The target is a bacterial Fis family transcriptional regulator.

Target sequence: MPSSKREQARTDRRLVSALTHACETAKAEMPGFCWLTHEVDYAAFPASLQVVWVFDTLADKNAALARGLVERMIGLTVEALDDAQVSLSNPSAHVHVDCEELCLRENAGDWQQRIKRKYARRG

Starting minibinder sequence: SKNSSEYLFYYLYDKVFEFLEEKLKKGEKVTKKEILELVEKLMKEQGGYVSYAQYYFYQVLNEMKKNSKDEKLKEKVKKILFQN

In silico complex, binder last:
């Protein structure tokens, strides 16, 4: 049974609040980082939760990957999920890195389409 | 006791809808940047952080694209979502 819309809204507010802190930390540390977002299907929560870290250009994304910043992004995500009282068994599988440049090229700038097609899943 | 909480989403939806209706009525173009700036402004006025403005921007516009009964508004929203 999915939780009520009110419970889902409360959970979403906790996630947004906690992930906002992770986002602000990353903006101070990671060149070219722009924003992050999450995608969730509450019928399969918390296993469906996906967190997408978005850089401006492909070059910015590749530089972050080359520096090993994925581990920092995973760590910040785990801290945020702990703060939001969300537990995932394998957090690294739920953290994704992307960029505006690729979304523009591949999805005409439609992030909801891109996230749904690339990252949304039940588990 | 639990009170109904006012969802930031619905507040942003109503304000962005009013903004887009006014622009459509006047035949004026609207950019992705203008709507994102409006969302950021509104979130600041509600005492929130703007770090998640992109999330709300897409949630609001995609809801309008999906559920608005105004077909001209839906077309305008589609164009905005696919702007460079």
């Amino acid at each position: 049974m999915p939780s009520s819309k009110r419970e889902q809204a409360r959970t979403d507010r906790r996630l947004v609040s906690a992930l906002t802190h992770a986002c602000e930390t990353a903006k101070a540390e990671m060149p070219g980082f722009c924003w992050l977002t999450h995608e969730v299907d509450y019928a399969a929560f918390p296993a469906s939760l996906q967190v997408v870290w978005v850089f401006d250009t492909l070059a910015d994304k590749n530089a972050a990957l080359a520096r090993g910043l994925v581990e920092r992004m995973i760590g910040l995500t785990v801290e945020a999920l702990d703060d939001a009282q969300v537990s995932l068994s394998n957090p690294s599988a739920h953290v994704h890195v992307d960029c505006e440049e690729l979304c523009l090229r591949e999805n005409a700038g439609d992030w909801q389409q891109r996230i749904k097609r690339k990252y949304a899943r039940r588990g | 006791s639990k009170n109904s909480s006012e969802y930031l989403f619905y507040y942003l939806y109503d304000k962005v809808f009013e903004f887009l209706e006014e622009k459509l009525k006047k035949g004026e173009k609207v950019t992705k940047k203008e709507i994102l700036e409006l969302v950021e402004k509104l979130m600041k006025e509600q005492g929130g952080y703007v770090s998640y403005a992109q999330y709300y921007f897409y949630q609001v516009l995609n809801e309008m694209k999906k559920n608005s009964k105004d077909e001209k508004l839906k077309e305008k929203v589609k164009k905005i979502l696919f702007q460079n």

All structures and outcomes here are computed predictions, not measurements.

Q: May I ask whether Y7→E with Y58→S is bad news for binding?

A: No, it is predicted to be good news. The starting binder has no reliable placement on the target, but this mutant does. S58, in binder helix 3, hydrogen-bonds to the backbone of target G109 and W111 and rests against W111. Binder E7 makes no lasting contact, though either swap could be responsible. This mutant becomes the parent, the best design so far, on which further swaps are made.

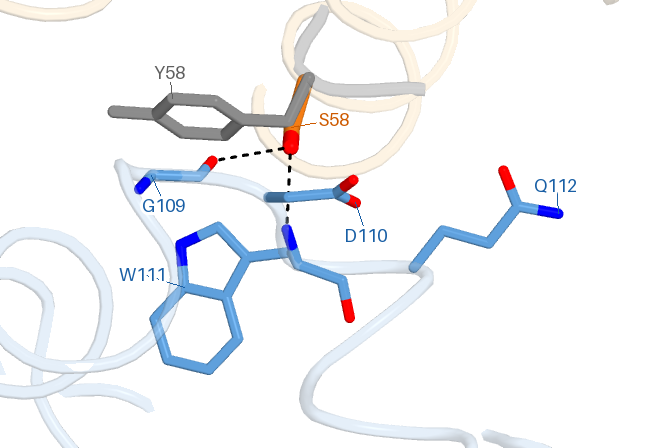
Y58→S near target G109, D110, W111 and Q112, with the old binder laid onto the new pose (old side chain gray, new orange, target residues blue). In every panel, a dashed line is a polar contact in that particular model; some don't hold up in repeat predictions, and the text doesn't count them.

Q: Could Q54→M with Y55→M boost binding?

A: No, predicted binding falls sharply, with no dependable binding mode left. In the parent's helix 3, Q54 hydrogen-bonds to target W35, while Y55 lies against target W35, T37, Q112 and I115. Methionine offers neither the amide nor the flat ring, and either loss could matter.

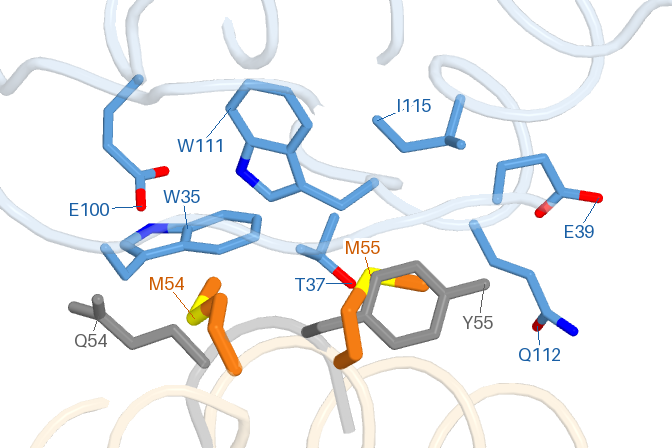
Y55→M and Q54→M, with target W35, T37, Q112 and I115.

Q: Quick check on Y49→L, S51→E and Q54→M: gain, loss, or wash?

A: A large predicted loss, leaving the binder's position uncertain. The parent's loop residue Y49 covers target V16, S17 and T20 and hydrogen-bonds to S17, while its S51 bonds to target T20. Leucine lacks the hydroxyl, and glutamate may be crowded or repelled near target E24. The amide of binder Q54 goes too.

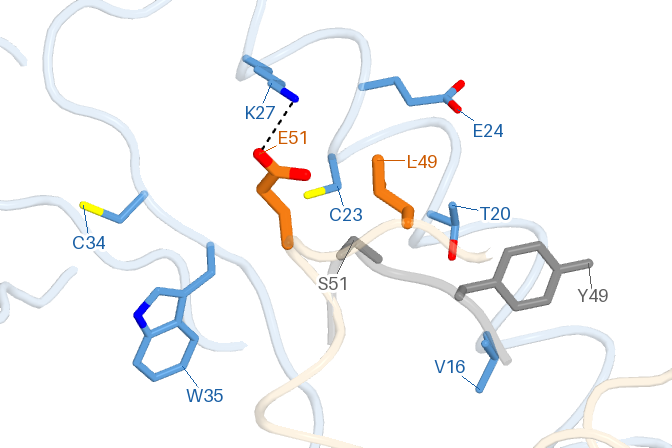
S51→E and Y49→L, with target V16, T20, C23 and E24.

Q: Is the binder improved by Y52→T, Y55→W and S58→W?

A: It appears not; modelled binding is far worse, and no convincing complex forms. Binder Y52, in helix 3, spans the target's helical V16 and strand residues L36, T37 and H38, hydrogen-bonding to H38. Threonine is probably too short for this, and the tryptophans may be too bulky.

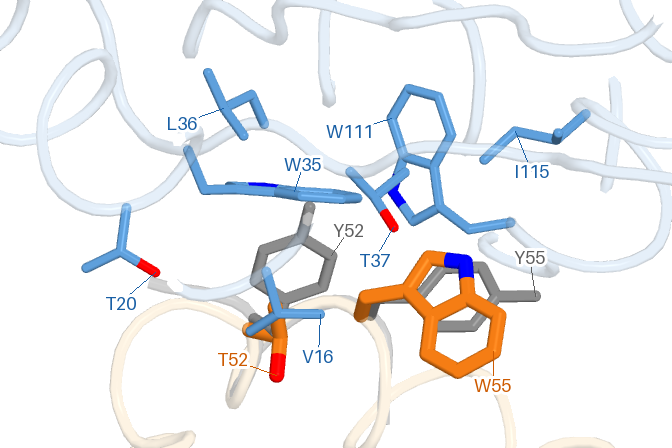
Y55→W and Y52→T laid onto the parent's pose, with target V16, W35, L36 and T37.

Q: If K2→Y, Y49→S and S58→L went into the binder, would the complex be more or less stable?

A: Less stable, by prediction, and the binder shifts. Its L58 touches target W35 and W111 but loses serine's bonds to the target backbone. Binder S49 trades tyrosine's contacts for a hydrogen bond to target E24, and Y2 only grazes target R13. Binder S51 switches from target T20 to E24, and Q54 loses its bond to target W35.

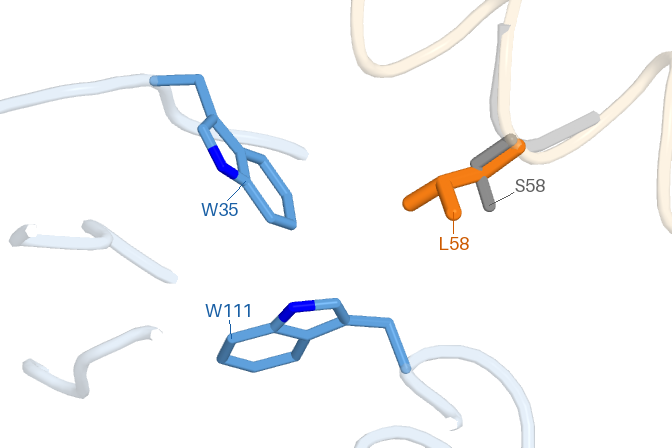
S58→L beside target W35 and W111, with the old binder laid onto the new pose.

Q: Do S1→H, Y52→I and S58→V compromise recognition of the target?

A: Yes, severely in the prediction, which cannot place this mutant reliably. Binder S1 has no steady contact to lose. The likelier causes are I52 and V58, whose branched, nonpolar side chains cannot reproduce the hydrogen bonds to target H38, G109 and W111.

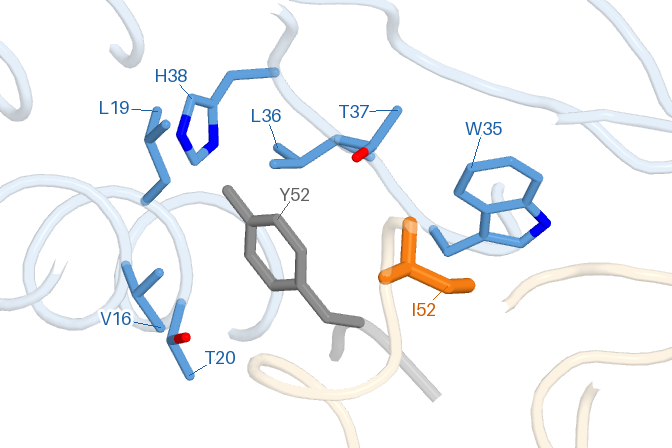
Y52→I, with target V16, L36, T37 and H38.

Q: Would Y49→E, Q54→P and F82→Q be bad news for binding?

A: Yes, very bad news in the model, with no trustworthy arrangement of the pair. F82, in binder helix 4, leans on target L104 and A108, much as Y49 covers target V16. Replacing both rings with polar side chains plausibly costs hydrophobic contact. Proline's part cannot be separated out.

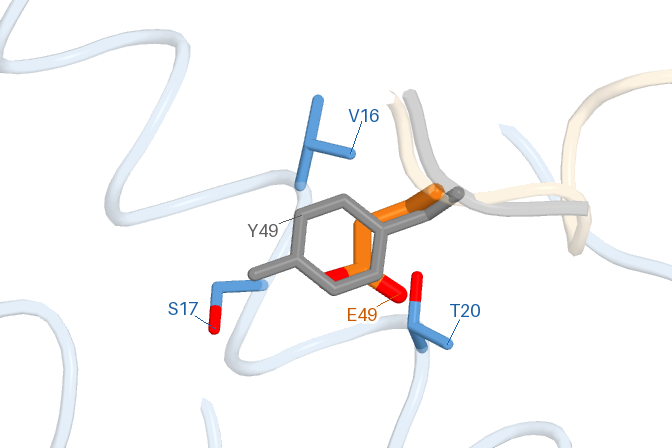
Y49→E laid onto the parent's pose, with target V16, S17 and T20.

Q: Could K2→Q, Y55→A and F82→Y strengthen the binder's hold?

A: No, the hold is expected to weaken greatly, and the docking becomes uncertain. Alanine cannot fill the space binder Y55 occupies against target W35, T37, Q112 and I115. That seems the likeliest cause, although the hydroxyl added at binder position 82 may contribute.

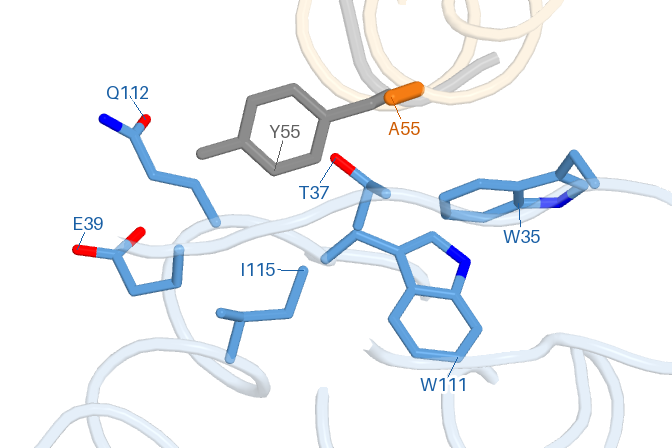
Y55→A, with target W35, T37, Q112 and I115.

Q: Gain, loss, or wash for S4→E, Q54→D and Y55→W?

A: A heavy computed loss, without a clear binding mode. Binder S4 only brushes target A9 and R13, so suspicion falls on the two swaps facing target W35. Aspartate is shorter than glutamine and charged, while tryptophan may overfill tyrosine's place.

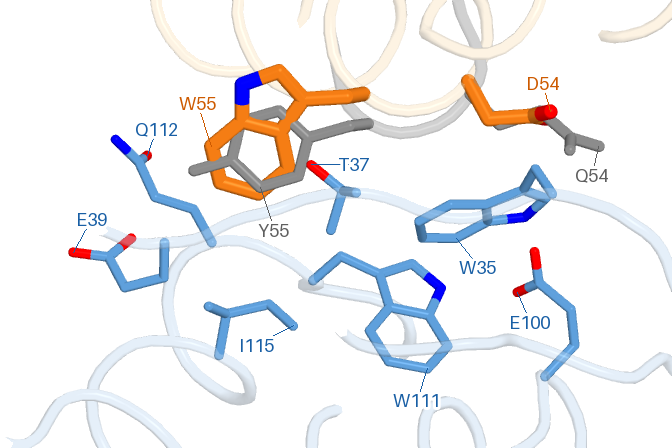
Y55→W and Q54→D, with target W35, T37, E39 and E100.

Q: Do K2→Q, Q54→M and Q59→G improve the binder?

A: Apparently not; predicted binding worsens. Binder M54 still lies on target W35 but loses the hydrogen bond. In helix 3, G59 keeps little of glutamine's contact with target Q112, and glycine may also loosen the helix. Binder Q2 merely skims target V40 and Y42.

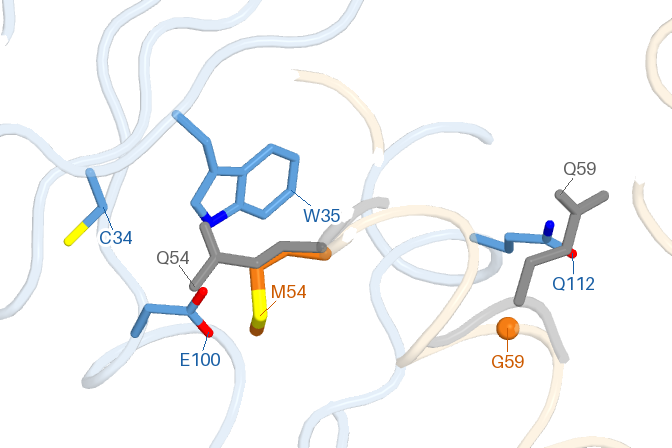
Q54→M and Q59→G, with target W35 and Q112.

Q: With Q54→P, Y55→F and S58→Y, would the complex be more or less stable?

A: Far more stable in the prediction, and this mutant becomes the parent. Binder Y58 gives up serine's backbone bonds but nestles against target W35, E100 and W111 and hydrogen-bonds to E100. Binder F55 keeps a ring on target W35, T37 and Q112, adding a backbone hydrogen bond to Q112. Binder P54 touches target W35 without bonding to it, and S51 loses its bond to target T20.

The starting binder also has Y58, and P54 appears in an earlier, much poorer mutant, so their value seems to depend on the residues that accompany them.

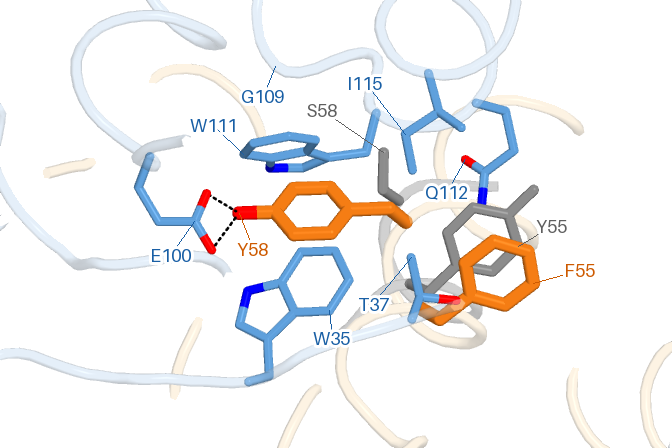
Y55→F and S58→Y, with target W35, T37, E100, W111 and Q112.

Q: Does K2→I with S51→A compromise recognition?

A: No, predicted recognition is essentially unaffected, and the parent stays. Binder A51 sits against target T20 and C23 as serine does, and position 2 still has no steady contact. Small size may matter more than the hydroxyl at position 51.

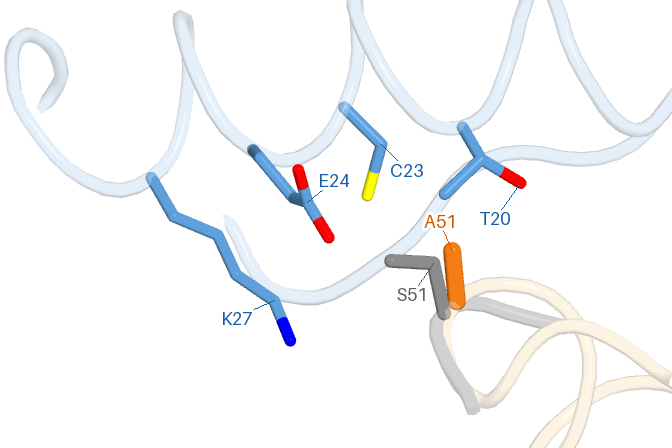
S51→A, with target T20, C23, E24 and K27.

Q: May I ask if S5→T with Y58→H is bad news?

A: Yes, computed binding is far worse, and the binder finds no definite seat. Its S5 has no regular target partner, which points to position 58. Histidine is smaller and more polar than tyrosine, and probably cannot both cover target W35 and W111 and reach E100.

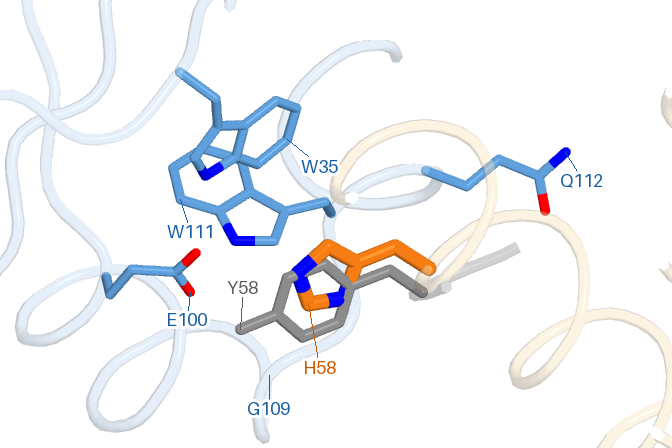
Y58→H, with target W35, E100 and W111.

Q: Could Y52→T with L81→A boost affinity?

A: No, predicted affinity drops steeply, with no credible placement. Binder L81 only grazes target L104 and G109, though it may support the binder's own fold. Losing the Y52 ring and its hydrogen bond to target H38 is the more probable explanation.

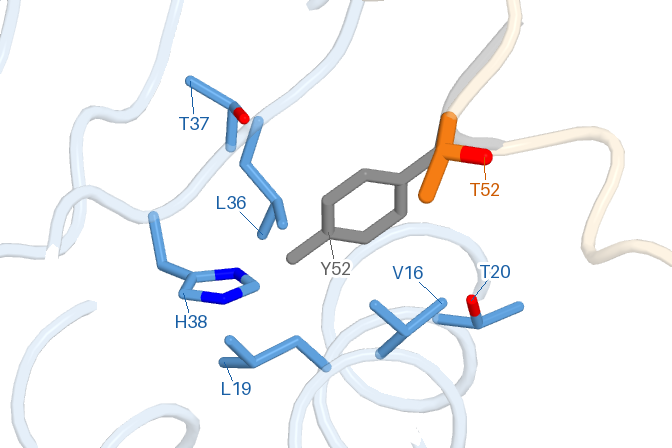
Y52→T laid onto the parent's pose, with target V16, L36, T37 and H38.

Q: Quick check on Y52→Q, Q59→S and N62→W: gain, loss, or wash?

A: A large modelled loss. Binder Q52 hydrogen-bonds to target T37 but lets go of V16, L36 and H38. Binder S59 hardly reaches target Q112, and the backbone bonds to Q112 from positions 55 and 59 disappear. Binder W62 spreads across the target loop A108–D110, which is evidently not enough to compensate.

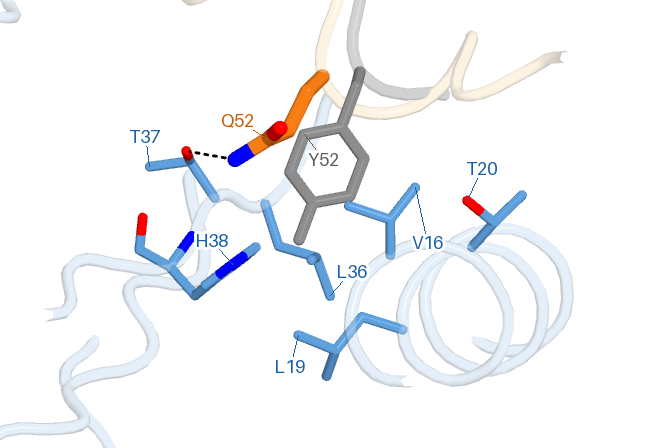
Y52→Q, with target V16, L36, T37 and H38.

Q: Is the binder improved by E18→K, F82→M and N84→Q?

A: It appears so; predicted binding improves, and all three swaps are kept. Binder M82 rests on target L104 and A108 as phenylalanine does, Q84 still only brushes L104, and K18 makes no steady contact. Binder S51 regains its hydrogen bond to target T20, but the swapped residues' own contacts do not explain the gain.

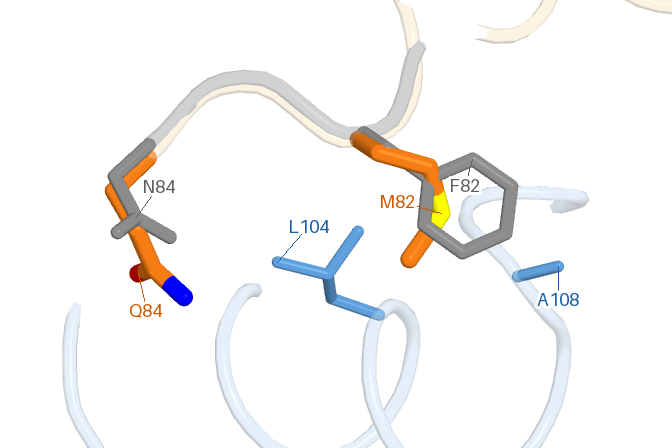
F82→M and N84→Q, with target L104 and A108.

Q: Which design is best overall?

A: This last mutant, predicted to bind far better than the start. It carries Y7→E, E18→K, Q54→P, Y55→F, F82→M and N84→Q, with position 58 back at its original tyrosine.

Final sequence: SKNSSEELFYYLYDKVFKFLEEKLKKGEKVTKKEILELVEKLMKEQGGYVSYAPFYFYQVLNEMKKNSKDEKLKEKVKKILMQQ

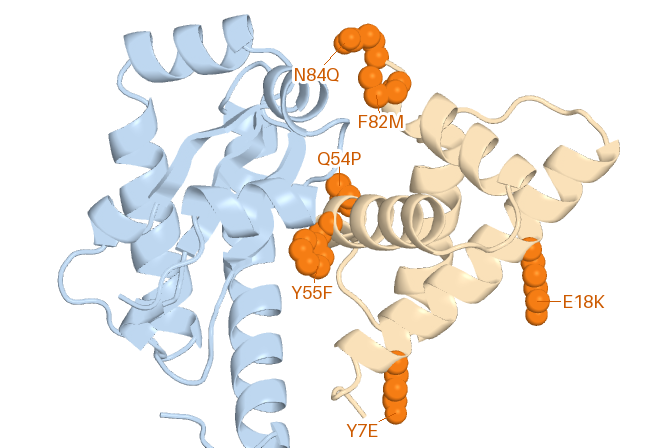
The whole final complex, target pale blue and binder pale orange, with side chains that differ from the start as orange spheres.

Q: What does this target want from a binder?

A: The predictions favor an aromatic face on binder helix 3: Y52 reaching from target V16 to H38, F55 against target T37 and Q112, and Y58 on target W35 and W111, bonded to E100. Y58 does best in the company of P54 and F55. Around that core, they favor binder Y49 over target V16 and S17, serine or alanine at 51, Q59 against target Q112, and a hydrophobic residue such as M82 on target L104 and A108. Binder N62 hydrogen-bonds to the backbone of target G109, and K66 forms a salt bridge with target D110.

The predictions disfavor mutants that replace binder Y49 or Y52, shorten Q59, put alanine, methionine or tryptophan at 55, or put histidine, valine, leucine or tryptophan at 58. Because every mutant combines swaps, each preference for a single position remains an inference.